Nanobody variants against a GYD family protein

The target was a GYD family protein: MSTYVVLANYTDQGIRSVKSSPQRASQTAEMAKGFGCEMKEIYWTLGQYDIVAIVEAPDDQSLAAFGLALGSGGNIRTQALRAFTRDEAGPIFGRLP

The starting nanobody, numbered sequentially along its chain: QVQLQESGGGLVQPGGSLRLSCAASGFTSSKYVDSWVRQAPGEGREWVSTIFWSLGITYYADSVKGRFTIARDNVKNTLYLLMDSLKSDDTAVYYCARVDLRAFYEIYWGQGTQVTVSS

Every structure, and every verdict on whether binding rose, fell or held steady, came from computation rather than measurement.

The first candidate was Y59F+Y105A. The binder's Tyr59, in CDR2, rested on target Phe35 and Gly36, while its Tyr105, in CDR3, touched target Met31 and Leu70 and hydrogen-bonded to the Leu70 backbone. The pair was predicted to be severely damaging, and the start remained the baseline. No reliable binding geometry emerged. Losing the ring and hydrogen bond at 105 was a plausible cause, but neither edit was tested alone.

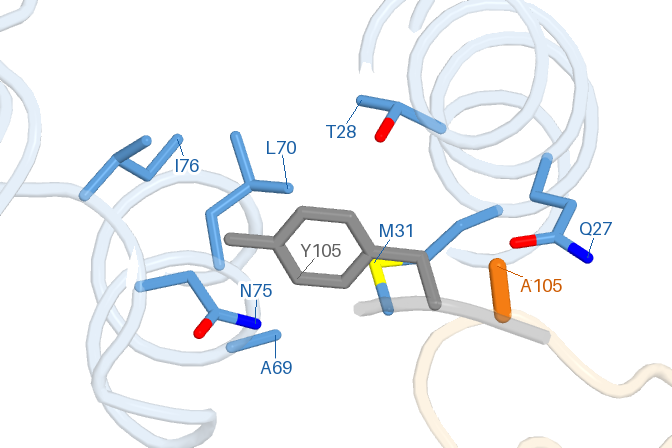
Y105A is shown with the old side chain in gray, the new one in orange and target residues, including Met31, Leu70 and Ile76, in blue. In every panel, a dashed line is a polar contact in that particular model; the text goes by what most predictions agree on, which may be fewer bonds.

Y59L+R102A replaced the same Tyr59 along with CDR3's Arg102, which only grazed target Gln13, Gly73 and Asn75. Predicted binding diminished sharply, and the nanobody could not be placed with confidence. Since the arginine had made so little contact, suspicion fell on the loss of the aromatic ring beside target Phe35.

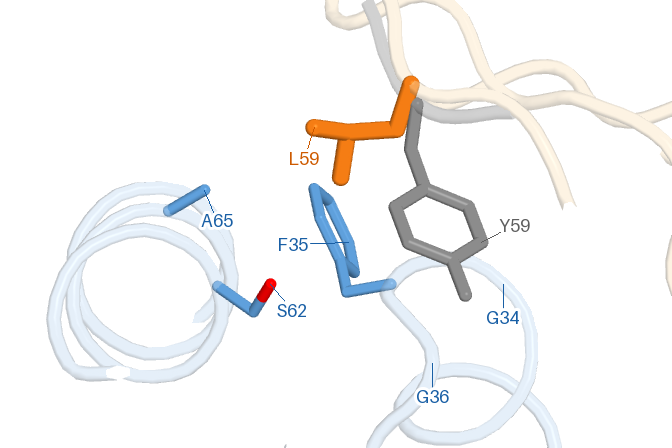
Y59L is laid onto the baseline's pose, near target Gly34, Phe35 and Gly36.

T50I changed a CDR2 threonine that lay against target Gly34 and Phe35 and hydrogen-bonded to the Gly34 backbone. The edit was predicted to be damaging. Isoleucine touched both residues but had no hydroxyl for the bond, which probably explained the cost. Other packing also slipped, including that of binder Val33 on target Phe35.

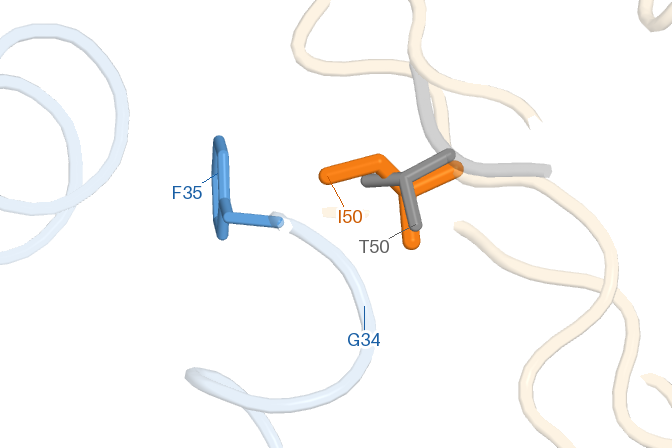
T50I is shown beside target Gly34 and Phe35.

F104V+E106F altered CDR3, where Phe104 nestled among target Tyr10, Gly14, Ser17, Arg24 and Asn75, and Glu106 brushed target Gln27. This candidate was predicted to diminish binding. Both new side chains merely skimmed the surface. Valine was probably too short to fill the space the ring had occupied, and the new ring at 106 found no comparable place.

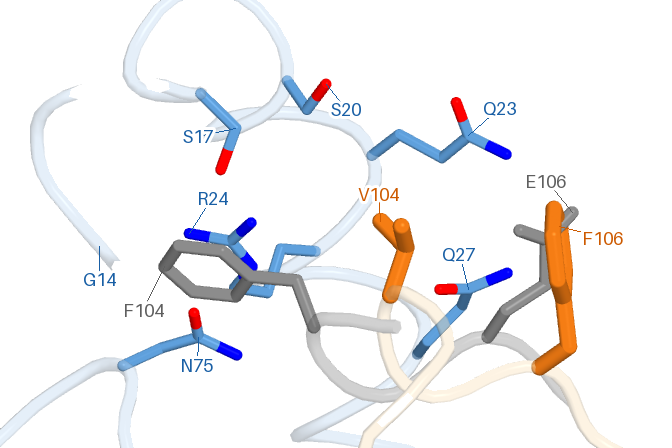
F104V+E106F is shown with target residues including Ser17, Arg24, Gln27 and Asn75.

S54Q lengthened a CDR2 residue that had no lasting contact with the target. It was predicted to be advantageous and became the baseline. The glutamine made no stable contact either. Elsewhere, binder Tyr59 gained packing against target Gly34 and binder Tyr105 left target Met31, but these shifts did not clearly explain the gain.

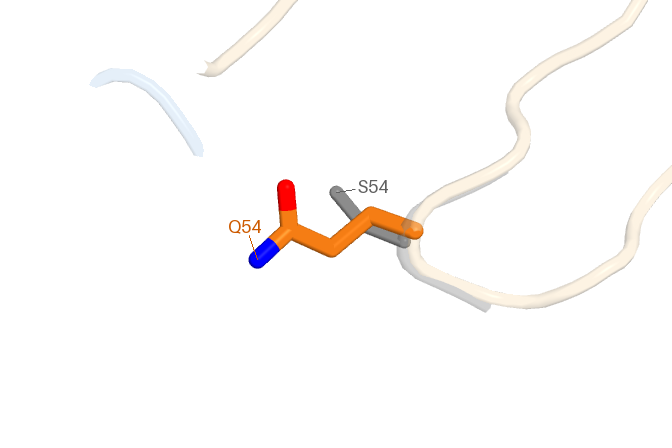
S54Q is shown with no target residue close enough to draw.

In T50R+I57Y, the edits fell on the threonine bonded to target Gly34 and on Ile57, a CDR2 residue touching target Ala65. Together they were predicted to be highly damaging, and the model gave no trustworthy complex. Both replacements were larger, so crowding was a reasonable guess, as was the loss of the threonine's hydrogen bond.

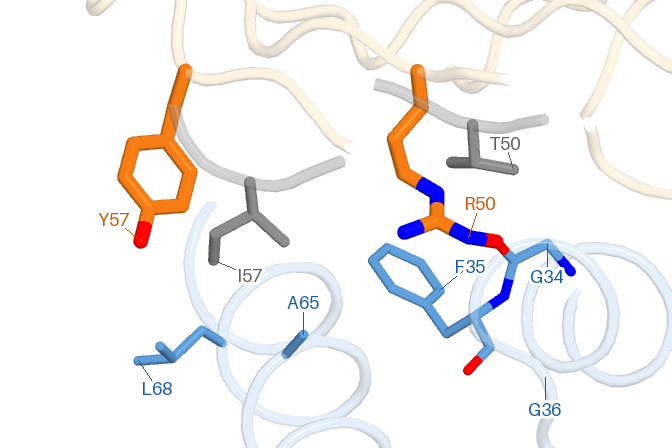
T50R+I57Y is shown near target Gly34, Phe35, Ala65 and Leu68.

I57A+Y105H trimmed the isoleucine facing target Ala65 and replaced Tyr105, which in this baseline touched target Leu70 and Ile76 and bonded to the Leu70 backbone. Binding was predicted to diminish greatly. There was no dependable pose to inspect, but alanine offers less nonpolar surface, and histidine may have been too short to reach the backbone as tyrosine did.

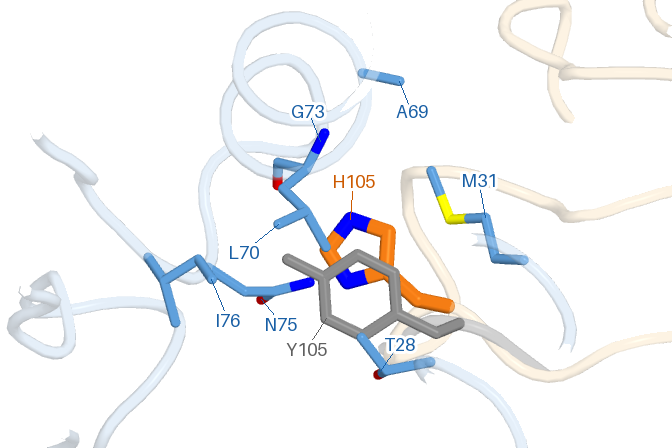
Y105H is laid onto the baseline's pose, near target Met31, Leu70 and Ile76.

A103Y put a large ring in place of a CDR3 alanine that lightly touched target Arg24. It was predicted to be tolerated, with binding about unchanged, and was not carried forward. The tyrosine found no steady partner, suggesting that this position had room but little to grip. Neighboring Phe104 shifted from target Tyr10, Gly14 and Arg24 toward Ser20.

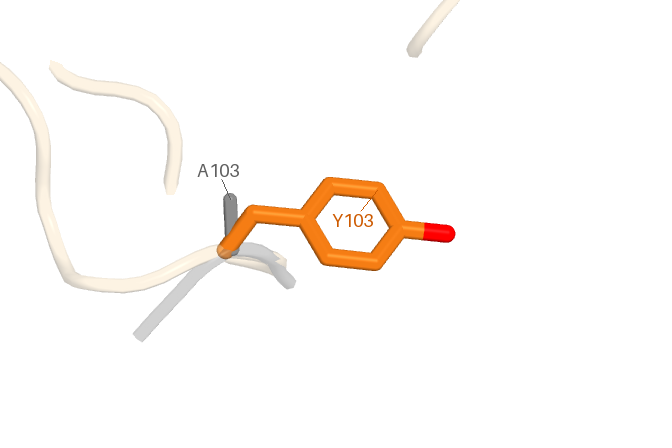
A103Y is shown with no target residue within drawing range.

L101Y+Y105D paired a change at Tyr105, still bonded to target Leu70, with one at CDR3's Leu101, which sat against target Met31 and Ala69 and bonded through its backbone to target Asn75. The prediction was strongly damaging, with no credible docked arrangement. Tyrosine may have been too bulky for the leucine's place, and aspartate would have brought a charge to a largely nonpolar patch. Either could have been responsible.

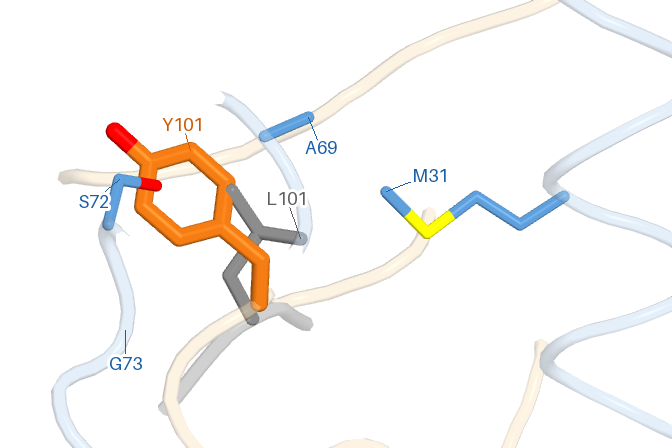
L101Y is laid onto the baseline's pose, among target Met31, Ala69, Ser72 and Gly73.

S30D+E106P changed Ser30, a CDR1 residue without steady target contact, and Glu106, which in this baseline formed a salt bridge with target Arg24. The pair was predicted to boost binding, and both edits joined S54Q in the baseline. Asp30 made no lasting contact, and Pro106 only brushed target Gln27. Nearby, binder Phe104 gained target Ile76 and binder Tyr105 regained target Met31, while binder Arg102 lost target Gly73. Proline restricts the backbone and may have steadied CDR3 enough to outweigh the lost salt bridge, although its effect could not be separated from that of Asp30.

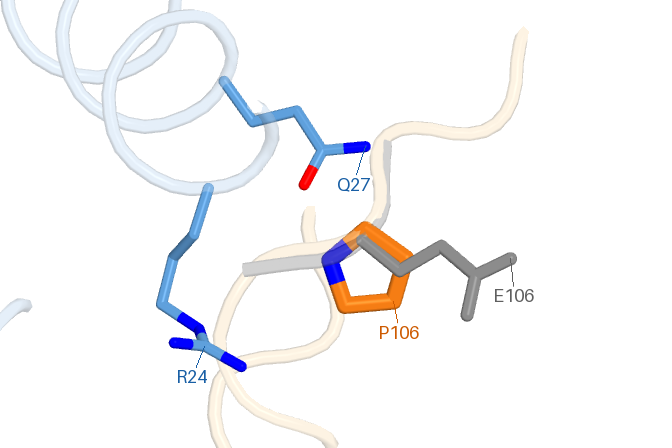
E106P is shown beside target Arg24 and Gln27.

L101S+R102N replaced the leucine lying on target Met31 and Ala69 and the adjacent arginine, both of which bonded through their backbones to target Asn75. This was predicted to be very damaging, and the nanobody's placement became uncertain. Backbone bonds need no particular side chain, so exchanging leucine's nonpolar bulk for a small polar serine seemed the likelier problem.

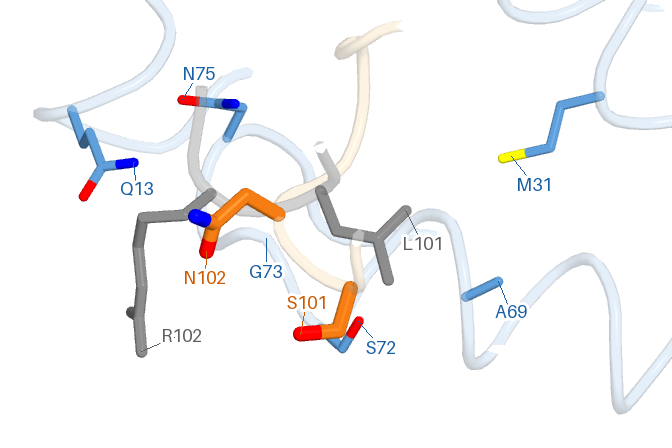
L101S+R102N is shown with target residues including Met31, Ala69 and Asn75.

F52Y added a hydroxyl to a CDR2 ring that leaned on target Ala69 and Ser72. The edit was predicted to diminish binding. Tyrosine kept that packing and even hydrogen-bonded to Ser72, while binder Tyr105 lost target Met31. The new bond may not have repaid the cost of stripping water from the hydroxyl.

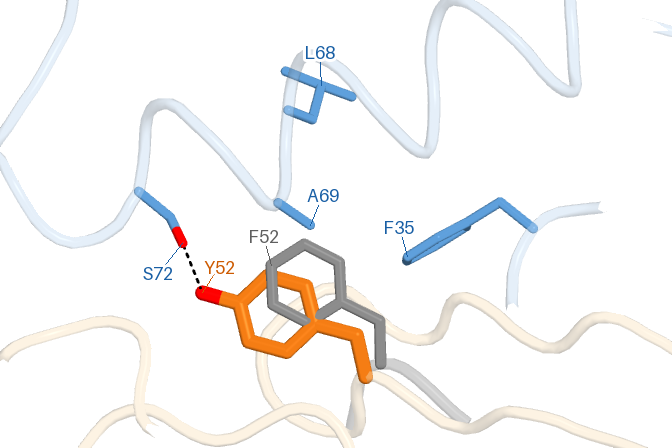
F52Y is shown among target Phe35, Leu68, Ala69 and Ser72.

F52L+F104Y changed that same ring together with Phe104, by then surrounded by target Tyr10, Gly14, Arg24, Asn75 and Ile76. It was predicted to be damaging. Leu52 kept target Ala69 but lost Ser72, and Tyr104 traded target Gly14 and Ile76 for Ser17. Both sites may have suited phenylalanine's shape, though their shares of the loss were unknown.

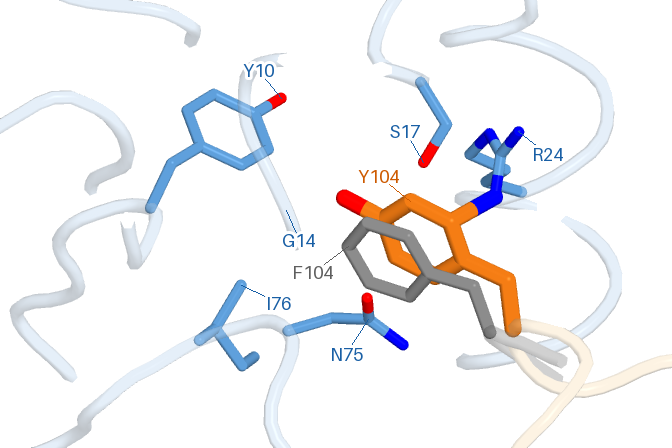
F104Y is shown with target Tyr10, Gly14, Ser17, Arg24, Asn75 and Ile76.

V33I+P106Q enlarged a CDR1 valine that touched target Phe35 and removed the proline near target Gln27. Predicted binding diminished steeply. Ile33 additionally reached target Ala69 and Gln106 hydrogen-bonded to target Arg24, but binder Leu101 lost Ala69 and binder Phe104 lost target Ile76 while gaining contacts elsewhere. Isoleucine might have displaced the leucine, or the loop might have loosened without proline. Added contacts were evidently no guarantee of a better prediction.

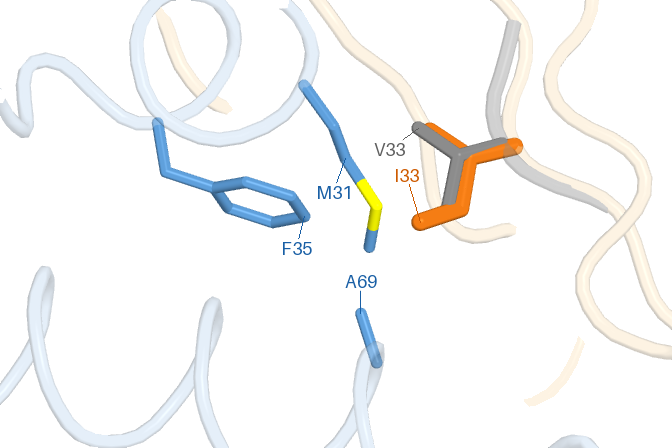
V33I is shown near target Met31, Phe35 and Ala69.

F104L+Y105V removed neighboring CDR3 rings: Phe104, in its site by target Tyr10 and Ile76, and Tyr105, which touched target Arg24, Met31 and Leu70 and bonded to the Leu70 backbone. The combination was predicted to be damaging. Leu104 moved onto target Arg24 and Leu70, while Val105 lay against target Gln23, Arg24 and Gln27. New backbone bonds from binder Ala103 and Ile107 to target Arg24 and Gln27, respectively, may have partly cushioned the loss of the rings.

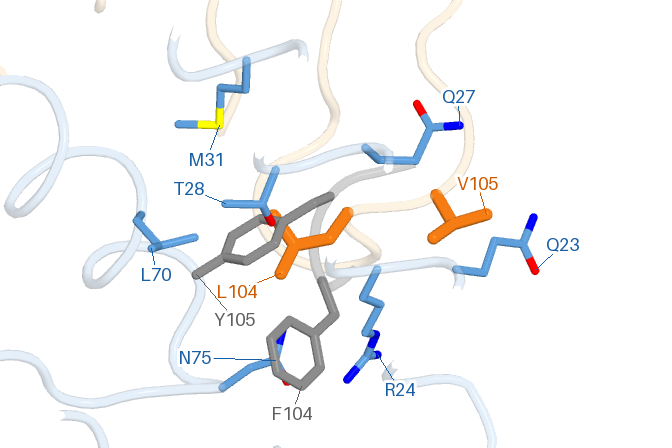
F104L+Y105V is shown with target residues including Arg24, Gln27, Met31 and Leu70.

L55Y+R102N changed a CDR2 leucine resting on target Leu68 and the arginine whose backbone bonded to target Asn75. The pair was predicted to be tolerated, with no clear gain, so the baseline stood. Tyr55 made no steady contact, and Asn102 kept the backbone bond. Neither original side chain appeared essential, which pointed further toward the leucine edit as the trouble in L101S+R102N.

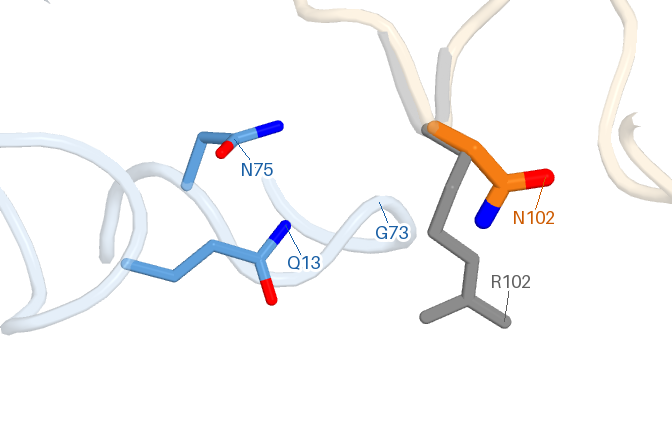
R102N is shown beside target Gln13, Gly73 and Asn75.

The best design overall carried S30D+S54Q+E106P. It was predicted to bind far better than the start, with moderate confidence in its modelled interface. Its sequence was: QVQLQESGGGLVQPGGSLRLSCAASGFTSDKYVDSWVRQAPGEGREWVSTIFWQLGITYYADSVKGRFTIARDNVKNTLYLLMDSLKSDDTAVYYCARVDLRAFYPIYWGQGTQVTVSS

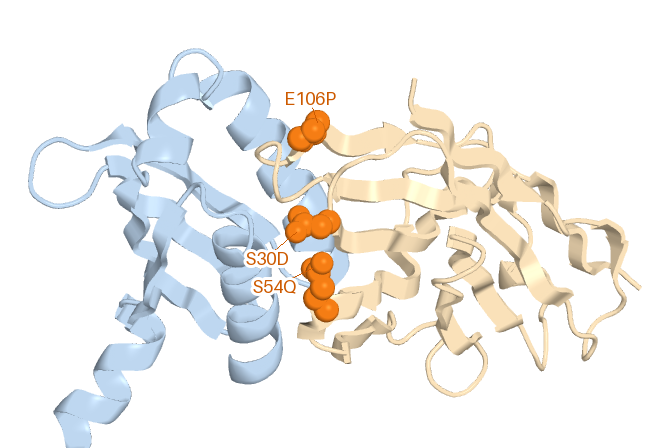
The whole final complex is shown with the target in pale blue, the binder in pale orange and the side chains that differ from the start as orange spheres.

Against this target, the predictions favored closely fitted nonpolar side chains supported by hydrogen bonds to the target's backbone. In CDR3, that meant leucine at 101 against target Met31 and Ala69, phenylalanine at 104 among target Tyr10, Arg24 and Ile76, and tyrosine at 105 reaching the target's Leu70 backbone. In CDR2, it meant threonine at 50 bonding to target Gly34, phenylalanine at 52 against target Ala69 and Ser72, isoleucine at 57 on target Ala65, and tyrosine at 59 on target Phe35, which CDR1's Val33 also touched. Of these preferences, only those at 50 and 52 rested on single edits.

Away from the main contacts, the predictions favored glutamine at binder position 54 and aspartate at 30 together with proline at 106, while positions 55, 102 and 103 each accepted a substitution. They argued against shrinking or enlarging the fitted side chains, making them polar or charged, and trading established packing for an extra hydrogen bond.